# Fitting a nanobody to the helices of an FlxA-like protein

How does a binder grip a surface where oily and polar side chains lie side by side? This helical site on an FlxA-like protein poses that problem: covering its nonpolar groups can be favorable, but polar groups that lose their water need new partners. Every structure and binding effect described here is predicted by computation, not measured.

Target sequence: MIIPPSGAHPYAGRLSGNKAEAQETGNEPTWQKVLRDLQRQLQMVMQQMERVRASSAAPEQKLQQLQALNNQAATIQAQIQKTLLAQAEQMRKAPA

Starting nanobody: EVQLVESGGGLVQAGGSLRLSCVASGIDVSTSSMAWYRQPPGNERDWVATISGSWTIYADSVKGRFTVSRDNAKNTLYLQMNSLEPEDTATYYCWDFDSLIWGQGTLVTVSS

The predicted pose of the binder on its target:
């Protein structure tokens, strides 16, 4: 079950009978938007890794490029974890 | 306390250029992971670009036209916008991934 009142709704800025409000995500937390964008960024890095693997670059050059992209992916994954922790912390403090 | 203040927005003709600034306090821009977002009128806030350490990544819609850079002495993040199009009209925000703080935004209007 879901009882994440948080943040934006009247719960946060409010949950009301109709559904449109919940569906509006008028207070869909900035966290979710940031998380979706981080996931998009990670996806872009992973797609670039595939392009590098499929390219005609020399094998040593591919290795260097893939290592750099892997480091970028790791940074983005850490940012995702940090954002998830902040979201969870905000939910524990959300007013009822 | 962390604070981000954007500036440099304004009215500019299509094809023109504009540089936005985000002055930071309470964090070290040289080592932070930060991003630019924009919110077109009546639309949701969209990611534009991210800078972290020595790497940058851009949304496809701005790649090749926008460049993120830093001035570490002034603790300032920049967004250089070239070849502006009316679709770039938006309020631009900087975001810090470590402190999870938004700036207040600066409006860019691109006219035909």
């Amino acid at each position: 079950m879901i009882i994440p009142p948080s943040g934006a709704h009247p719960y946060a800025g409010r949950l009301s009978g109709n559904k449109a409000e919940a569906q509006e995500t008028g207070n869909e937390p900035t966290w979710q938007k940031v998380l979706r964008d981080l996931q998009r960024q990670l996806q872009m890095v992973m797609q670039q890794m595939e392009r590098v693997r499929a390219s005609s670059a020399a094998p040593e050059q591919k290795l260097q490029q893939l290592q750099a992209l892997n480091n970028q992916a790791a940074t983005i994954q850490a940012q995702i974890q940090k954002t998830l922790l902040a979201q969870a912390e905000q939910m524990r403090k959300a007013p009822a | 306390e962390v604070q981000l203040v954007e500036s440099g927005g304004g009215l500019v003709q299509a094809g023109g250029s504009l540089r936005l600034s985000c002055v930071a306090s309470g964090i070290d821009v040289s080592t932070s992971s930060m991003a630019w977002y924009r919110q077109p009128p009546g639309n949701e806030r969209d990611w534009v670009a991210t800078i972290s350490g020595s790497w940058t990544i851009y949304a496809d819609s701005v790649k090749g036209r926008f460049t993120v850079s830093r001035d570490n002495a002034k603790n300032t993040l920049y967004l250089q916008m070239n070849s502006l199009e009316p679709e770039d009209t938006a309020t631009y925000y900087c975001w810090d991934f470590d402190s999870l703080i938004w700036g207040q935004g600066t409006l860019v209007t691109v006219s035909s």

Numbering runs sequentially along each chain and follows no antibody scheme. In the starting nanobody's binding loops, Ser33 of CDR1 hydrogen-bonds to target Gln79, CDR2 lies against target Gln41, Met44, Gln72, Thr75 and Ile76, and CDR3 meets target Trp31, Val34, Leu38, Gln79 and Lys82. The binder's framework adds Tyr37, Trp47 and Trp102. Each mutant is compared with the baseline, the best design up to that point.

## 1. Leu100Met

What happens when Leu100Met puts a longer, unbranched side chain into CDR3? Predicted binding is essentially unchanged, and the baseline keeps leucine. Both residues rest against target Trp31. Methionine also reaches target Thr83 and Ala86, but the wider contact brings no evident advantage.

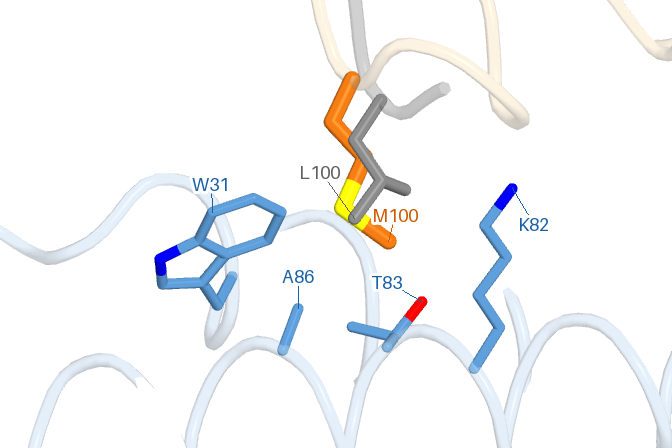
Leu100Met, with the old side chain in gray, the new one in orange, and target Trp31, Lys82, Thr83 and Ala86 in blue. These views use one predicted model apiece and draw its polar contacts as dashes; the discussion ignores those that don't recur across predictions.

## 2. Thr50Ile

How does Thr50Ile, which makes a polar CDR2 residue nonpolar, fare? It scores about level with the baseline and is not adopted. Threonine hydrogen-bonds to target Gln41, whereas isoleucine meets target Leu84, Leu85 and Ala88 in a different docking arrangement. The tie therefore says little about whether the original hydrogen bond is dispensable.

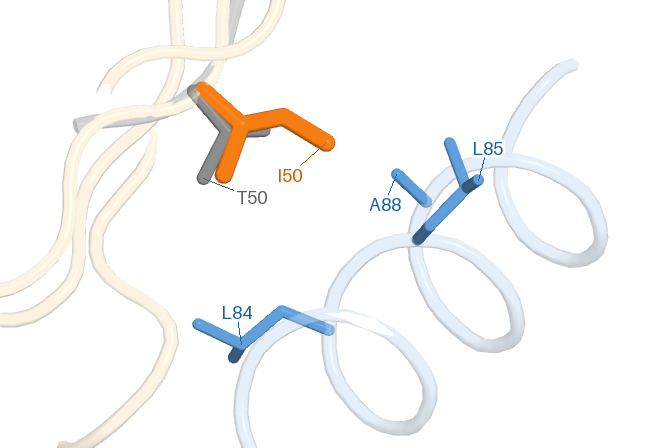
Thr50Ile beside target Leu84, Leu85 and Ala88, with the old binder superimposed on the new pose.

## 3. Ser52Pro

What does Ser52Pro do in CDR2? Predicted binding is greatly reduced. Serine only grazes target Thr75 and Gln79, yet with proline the nanobody cannot be placed reliably. Proline restricts the backbone and removes its amide hydrogen, so a distorted loop is a plausible cause.

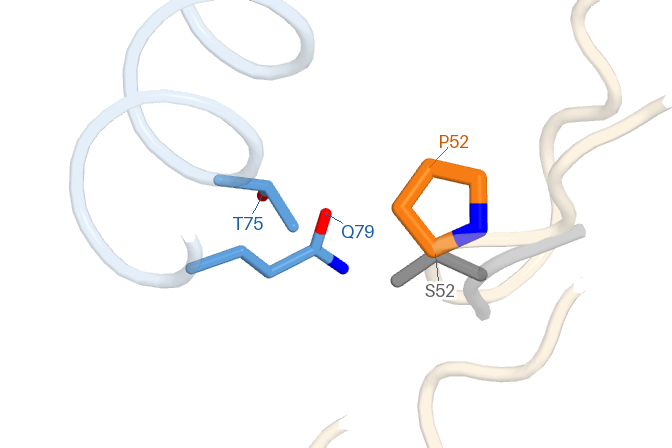
Ser52Pro with target Thr75 and Gln79.

## 4. Leu100Asn

Leu100Asn gives CDR3 a polar side chain of similar size; how does it compare? The mutant scores far below the baseline. Leucine lies against target Trp31, while asparagine yields no dependable complex. An amide is costly to take out of water and probably makes a poor partner for that ring.

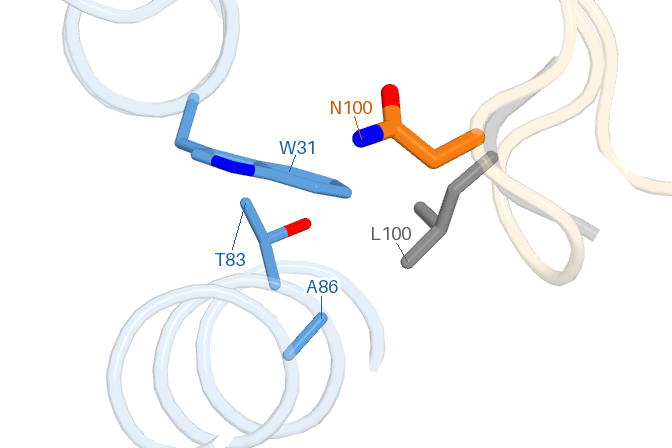
Leu100Asn overlaid on the earlier pose, with target Trp31, Thr83 and Ala86.

## 5. Trp55Leu

What follows when Trp55Leu trades a CDR2 ring system for a smaller hydrophobic group? The mutation is predicted to be very harmful. Tryptophan spans target Gln72, Thr75 and Ile76, and without it the binder's position becomes uncertain. Leucine may be too small to cover these neighboring helical turns.

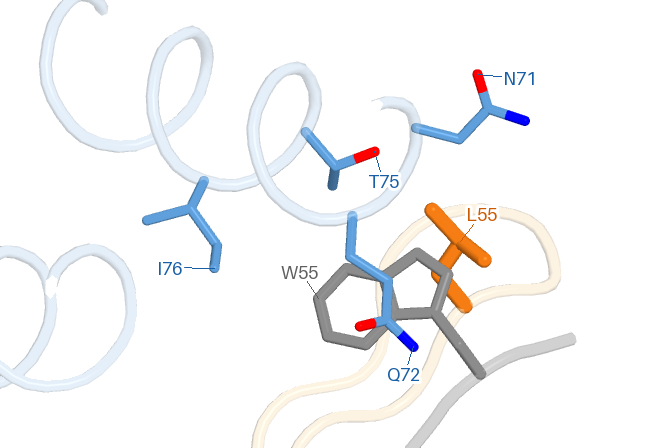
Trp55Leu with target Asn71, Gln72, Thr75 and Ile76.

## 6. Leu100Gln

How does a longer amide, introduced by Leu100Gln, behave in CDR3? Predicted binding is sharply reduced. No convincing arrangement replaces the one in which leucine meets target Trp31. Glutamine is about as long as the tolerated methionine, which points to polarity as the trouble.

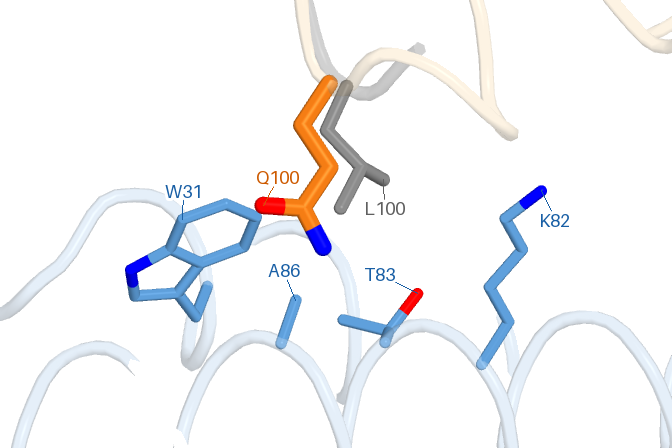
Leu100Gln overlaid on the earlier pose, with target Trp31, Lys82, Thr83 and Ala86.

## 7. Trp95Val

What is the effect of shrinking a CDR3 side chain with Trp95Val? This mutant scores below the baseline. Tryptophan presses on target Val34, but valine has no consistent partner. The binder shifts, bringing its Ser33 against target Gln79 and its Leu100 against target Ala86, apparently without making up the loss.

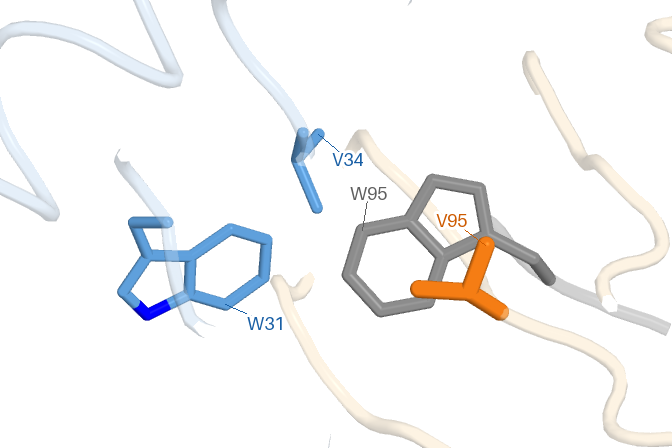
Trp95Val with target Trp31 and Val34.

## 8. Leu100Thr

Where does Leu100Thr, with its short, hydroxyl-bearing side chain, leave the design? It scores far below the baseline, which is still the starting nanobody. The mutant has no well-defined placement. Threonine probably offers too little nonpolar surface to stand in for leucine beside target Trp31.

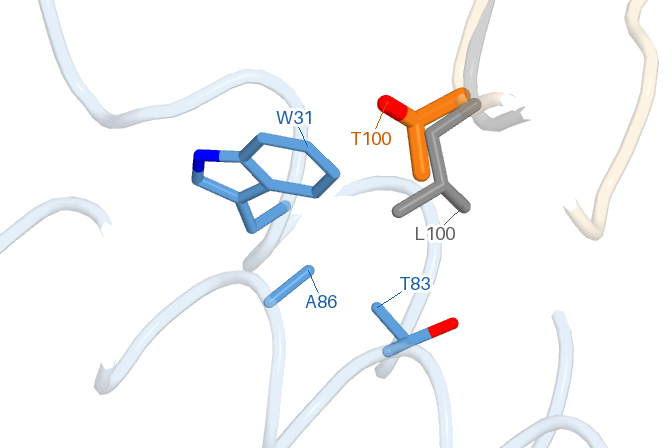
Leu100Thr overlaid on the earlier pose, with target Trp31, Thr83 and Ala86.

## 9. Trp95Phe

What if Trp95Phe installs a smaller aromatic ring in CDR3? Predicted binding is improved, and this mutant becomes the baseline. Tryptophan's contact with target Val34 gives way to a light touch on target Trp31, while the binder moves and its Trp47 gains contact with target Arg40. Given valine's result, an intermediate size may let the binder settle while still filling space.

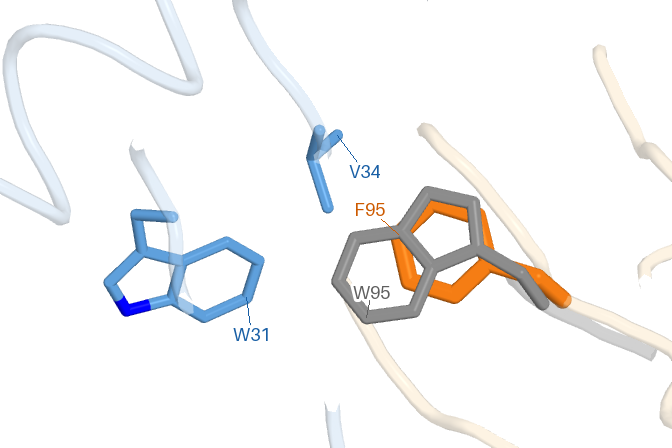
Trp95Phe with target Trp31 and Val34.

## 10. Leu100Thr

With Phe95 now in the binder, how does Leu100Thr fare? It is again predicted to be very harmful. The binder shifts, although threonine touches target Trp31 as leucine does. The contacts alone do not explain the drop, which suggests that the chemistry of the touching group matters.

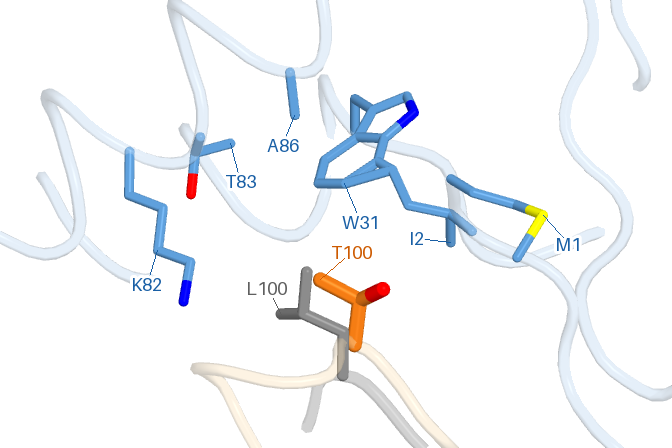
Leu100Thr with target residues including Trp31, Lys82, Thr83 and Ala86.

## 11. Asp98Thr

What comes of removing a negative charge from CDR3 through Asp98Thr? Predicted binding is greatly reduced. Aspartate's link to target Lys82 is a backbone hydrogen bond, which threonine could in principle keep, yet no trustworthy complex emerges. Aspartate may support the loop's shape or help attract the positive lysine.

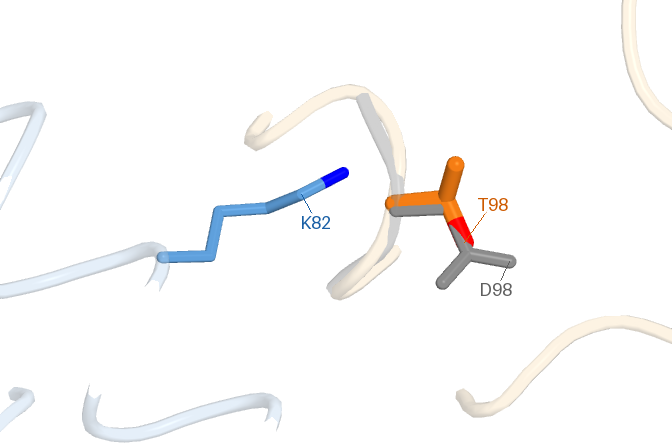
Asp98Thr overlaid on the earlier pose, with target Lys82.

## 12. Phe97Leu

How does the design respond when Phe97Leu makes an aromatic CDR3 position aliphatic? It scores above the baseline, so Trp95Phe + Phe97Leu goes forward. Phenylalanine sits against target Leu38 and Gln79, while leucine only brushes these and target Lys82. The binder shifts, and its Trp47 leaves target Arg40. These lighter contacts do not explain the gain, though less bulk might ease the fit.

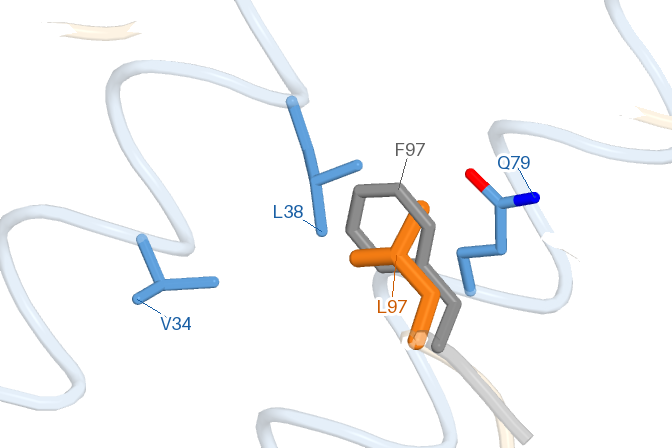
Phe97Leu with target Val34, Leu38 and Gln79.

## 13. Ile57Phe

And what of making a CDR2 position aromatic, with Ile57Phe? The mutant scores far below the baseline. Isoleucine fits against target Gln41 and Met44, whereas phenylalanine leaves the docking unresolved. Both are hydrophobic, so size or shape is the likelier problem.

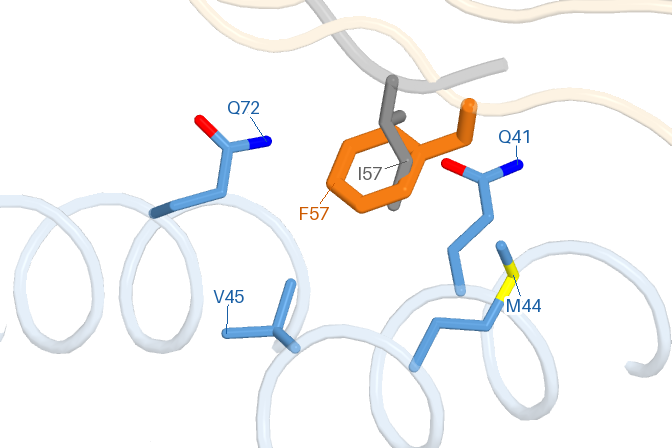
Ile57Phe with target Gln41, Met44, Val45 and Gln72.

## 14. Thr56Ser

Does the methyl group that Thr56Ser removes from CDR2 matter? Its loss is predicted to be harmless, but with no clear gain the baseline keeps threonine. That residue just skims target Gln72, and serine makes no lasting contact, as suits a peripheral position. A salt bridge appears between binder Asp98 and target Lys82 without a net benefit.

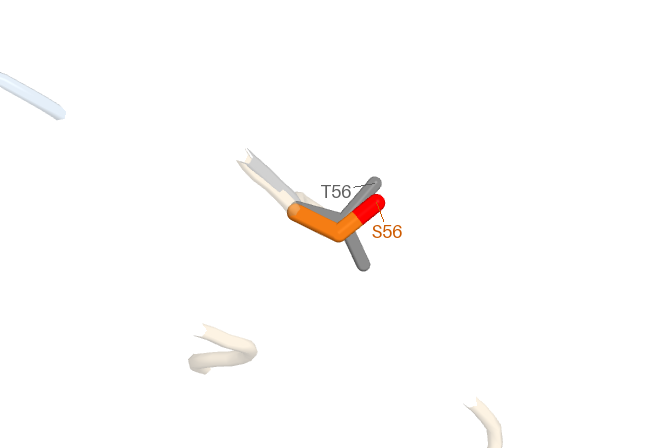
Thr56Ser, with no target residue near enough to be drawn.

## 15. Leu97Val

What happens if Leu97Val shortens this CDR3 side chain by one carbon? Predicted binding is sharply reduced. Leucine's glancing contacts with target Leu38, Gln79 and Lys82 fade, and binder Leu100 comes away from target Trp31. Since leucine outperforms both phenylalanine and valine, the position seems to have a narrow preference for size and shape.

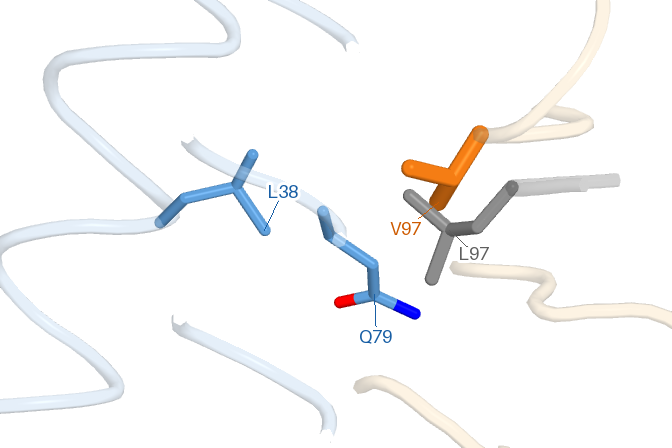
Leu97Val with target Leu38 and Gln79.

## 16. Leu100Val

How does a short but wholly nonpolar CDR3 residue perform in Leu100Val? The mutation is predicted to be very harmful. Valine meets target Ala86 instead of Trp31, and the binder shifts. Its Leu97, Asp98 and Trp102 gain contacts with target Leu38, Lys82 and Thr30, respectively, but its Arg45 loses a hydrogen bond to the backbone of target Asn27, and both Arg45 and Trp102 leave target Pro29. Position 100 appears to need length as well as hydrophobicity.

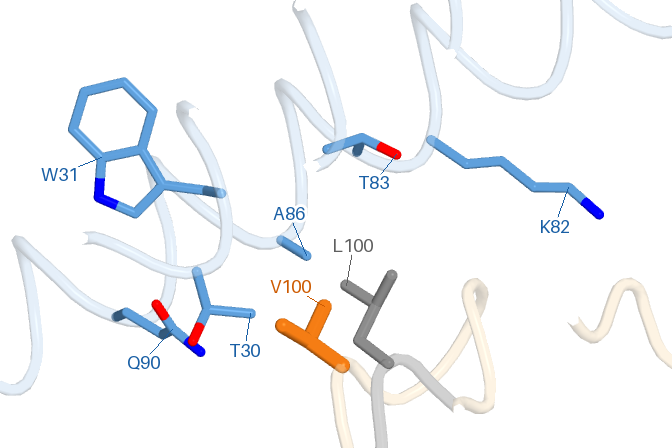
Leu100Val with target residues including Thr30, Trp31, Lys82 and Ala86.

## 17. Ser52Tyr

What results when Ser52Tyr moves a CDR2 hydroxyl out to the end of an aromatic ring? The mutation is predicted to be helpful and joins the baseline. Where serine hardly reaches target Thr75 and Gln79, tyrosine lies against both, covers target Ile76 and hydrogen-bonds to target Gln41. A ring with a polar tip plausibly suits this mixed surface.

The binder also shifts: its Trp47 regains target Arg40, its Phe95 meets target Thr30, and its Asp98 hydrogen-bonds to target Gln79. In exchange, binder Arg45 releases target Asn27 and Pro29, and binder Leu100 leaves target Trp31.

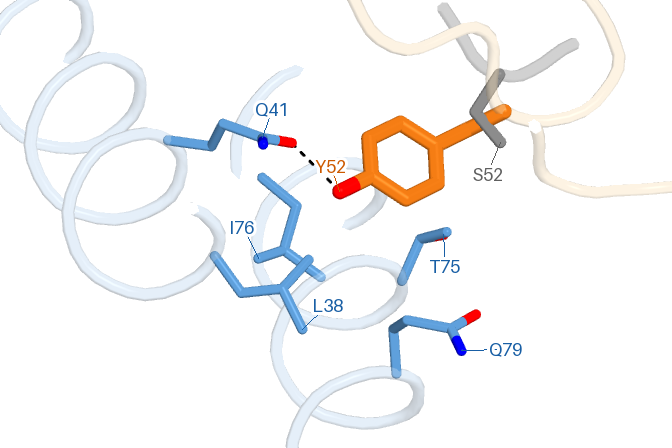
Ser52Tyr with target Leu38, Gln41, Thr75, Ile76 and Gln79.

## What this target asks of a binder

The best design is Ser52Tyr + Trp95Phe + Phe97Leu. It scores far above the starting nanobody, and its interface is predicted with confidence.

Final sequence: EVQLVESGGGLVQAGGSLRLSCVASGIDVSTSSMAWYRQPPGNERDWVATIYGSWTIYADSVKGRFTVSRDNAKNTLYLQMNSLEPEDTATYYCFDLDSLIWGQGTLVTVSS

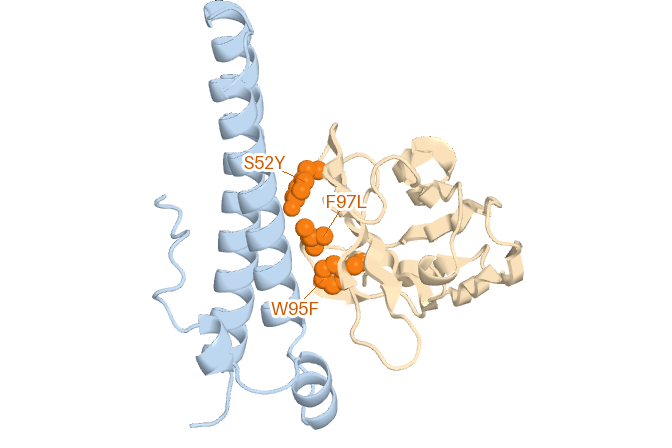
The whole final complex, with the target in pale blue, the binder in pale orange, and the side chains changed by Ser52Tyr + Trp95Phe + Phe97Leu as orange spheres.

In CDR2, the predictions favor broad rings at binder positions 52 and 55, where tyrosine and tryptophan share target Thr75 and Ile76, and isoleucine at 57 against target Gln41 and Met44. Binder Thr50 and Tyr52 give target Gln41 hydrogen-bonding partners.

In CDR3, they favor moderate bulk: Phe95 against target Thr30 and Val34, and Leu97 against target Gln79. Binder Asp98 supplies a hydrogen bond to target Gln79 and a salt bridge to target Lys82. Binder position 100 prefers leucine or methionine, although its contact with target Trp31 is absent from the final model, so its role may partly be to support the loop.

The framework also carries the modelled interface, though no mutant tests it. Binder Tyr37 hydrogen-bonds to target Asp37, and binder Trp102 to target Thr30; both join binder Arg45 around target Lys33. Binder Trp47 stretches across target Asp37, Arg40, Gln41 and Met44.

In the binder, the predictions argue against proline at 52, leucine at 55, phenylalanine at 57, valine at 95 or 97, threonine at 98, and short or polar side chains at 100.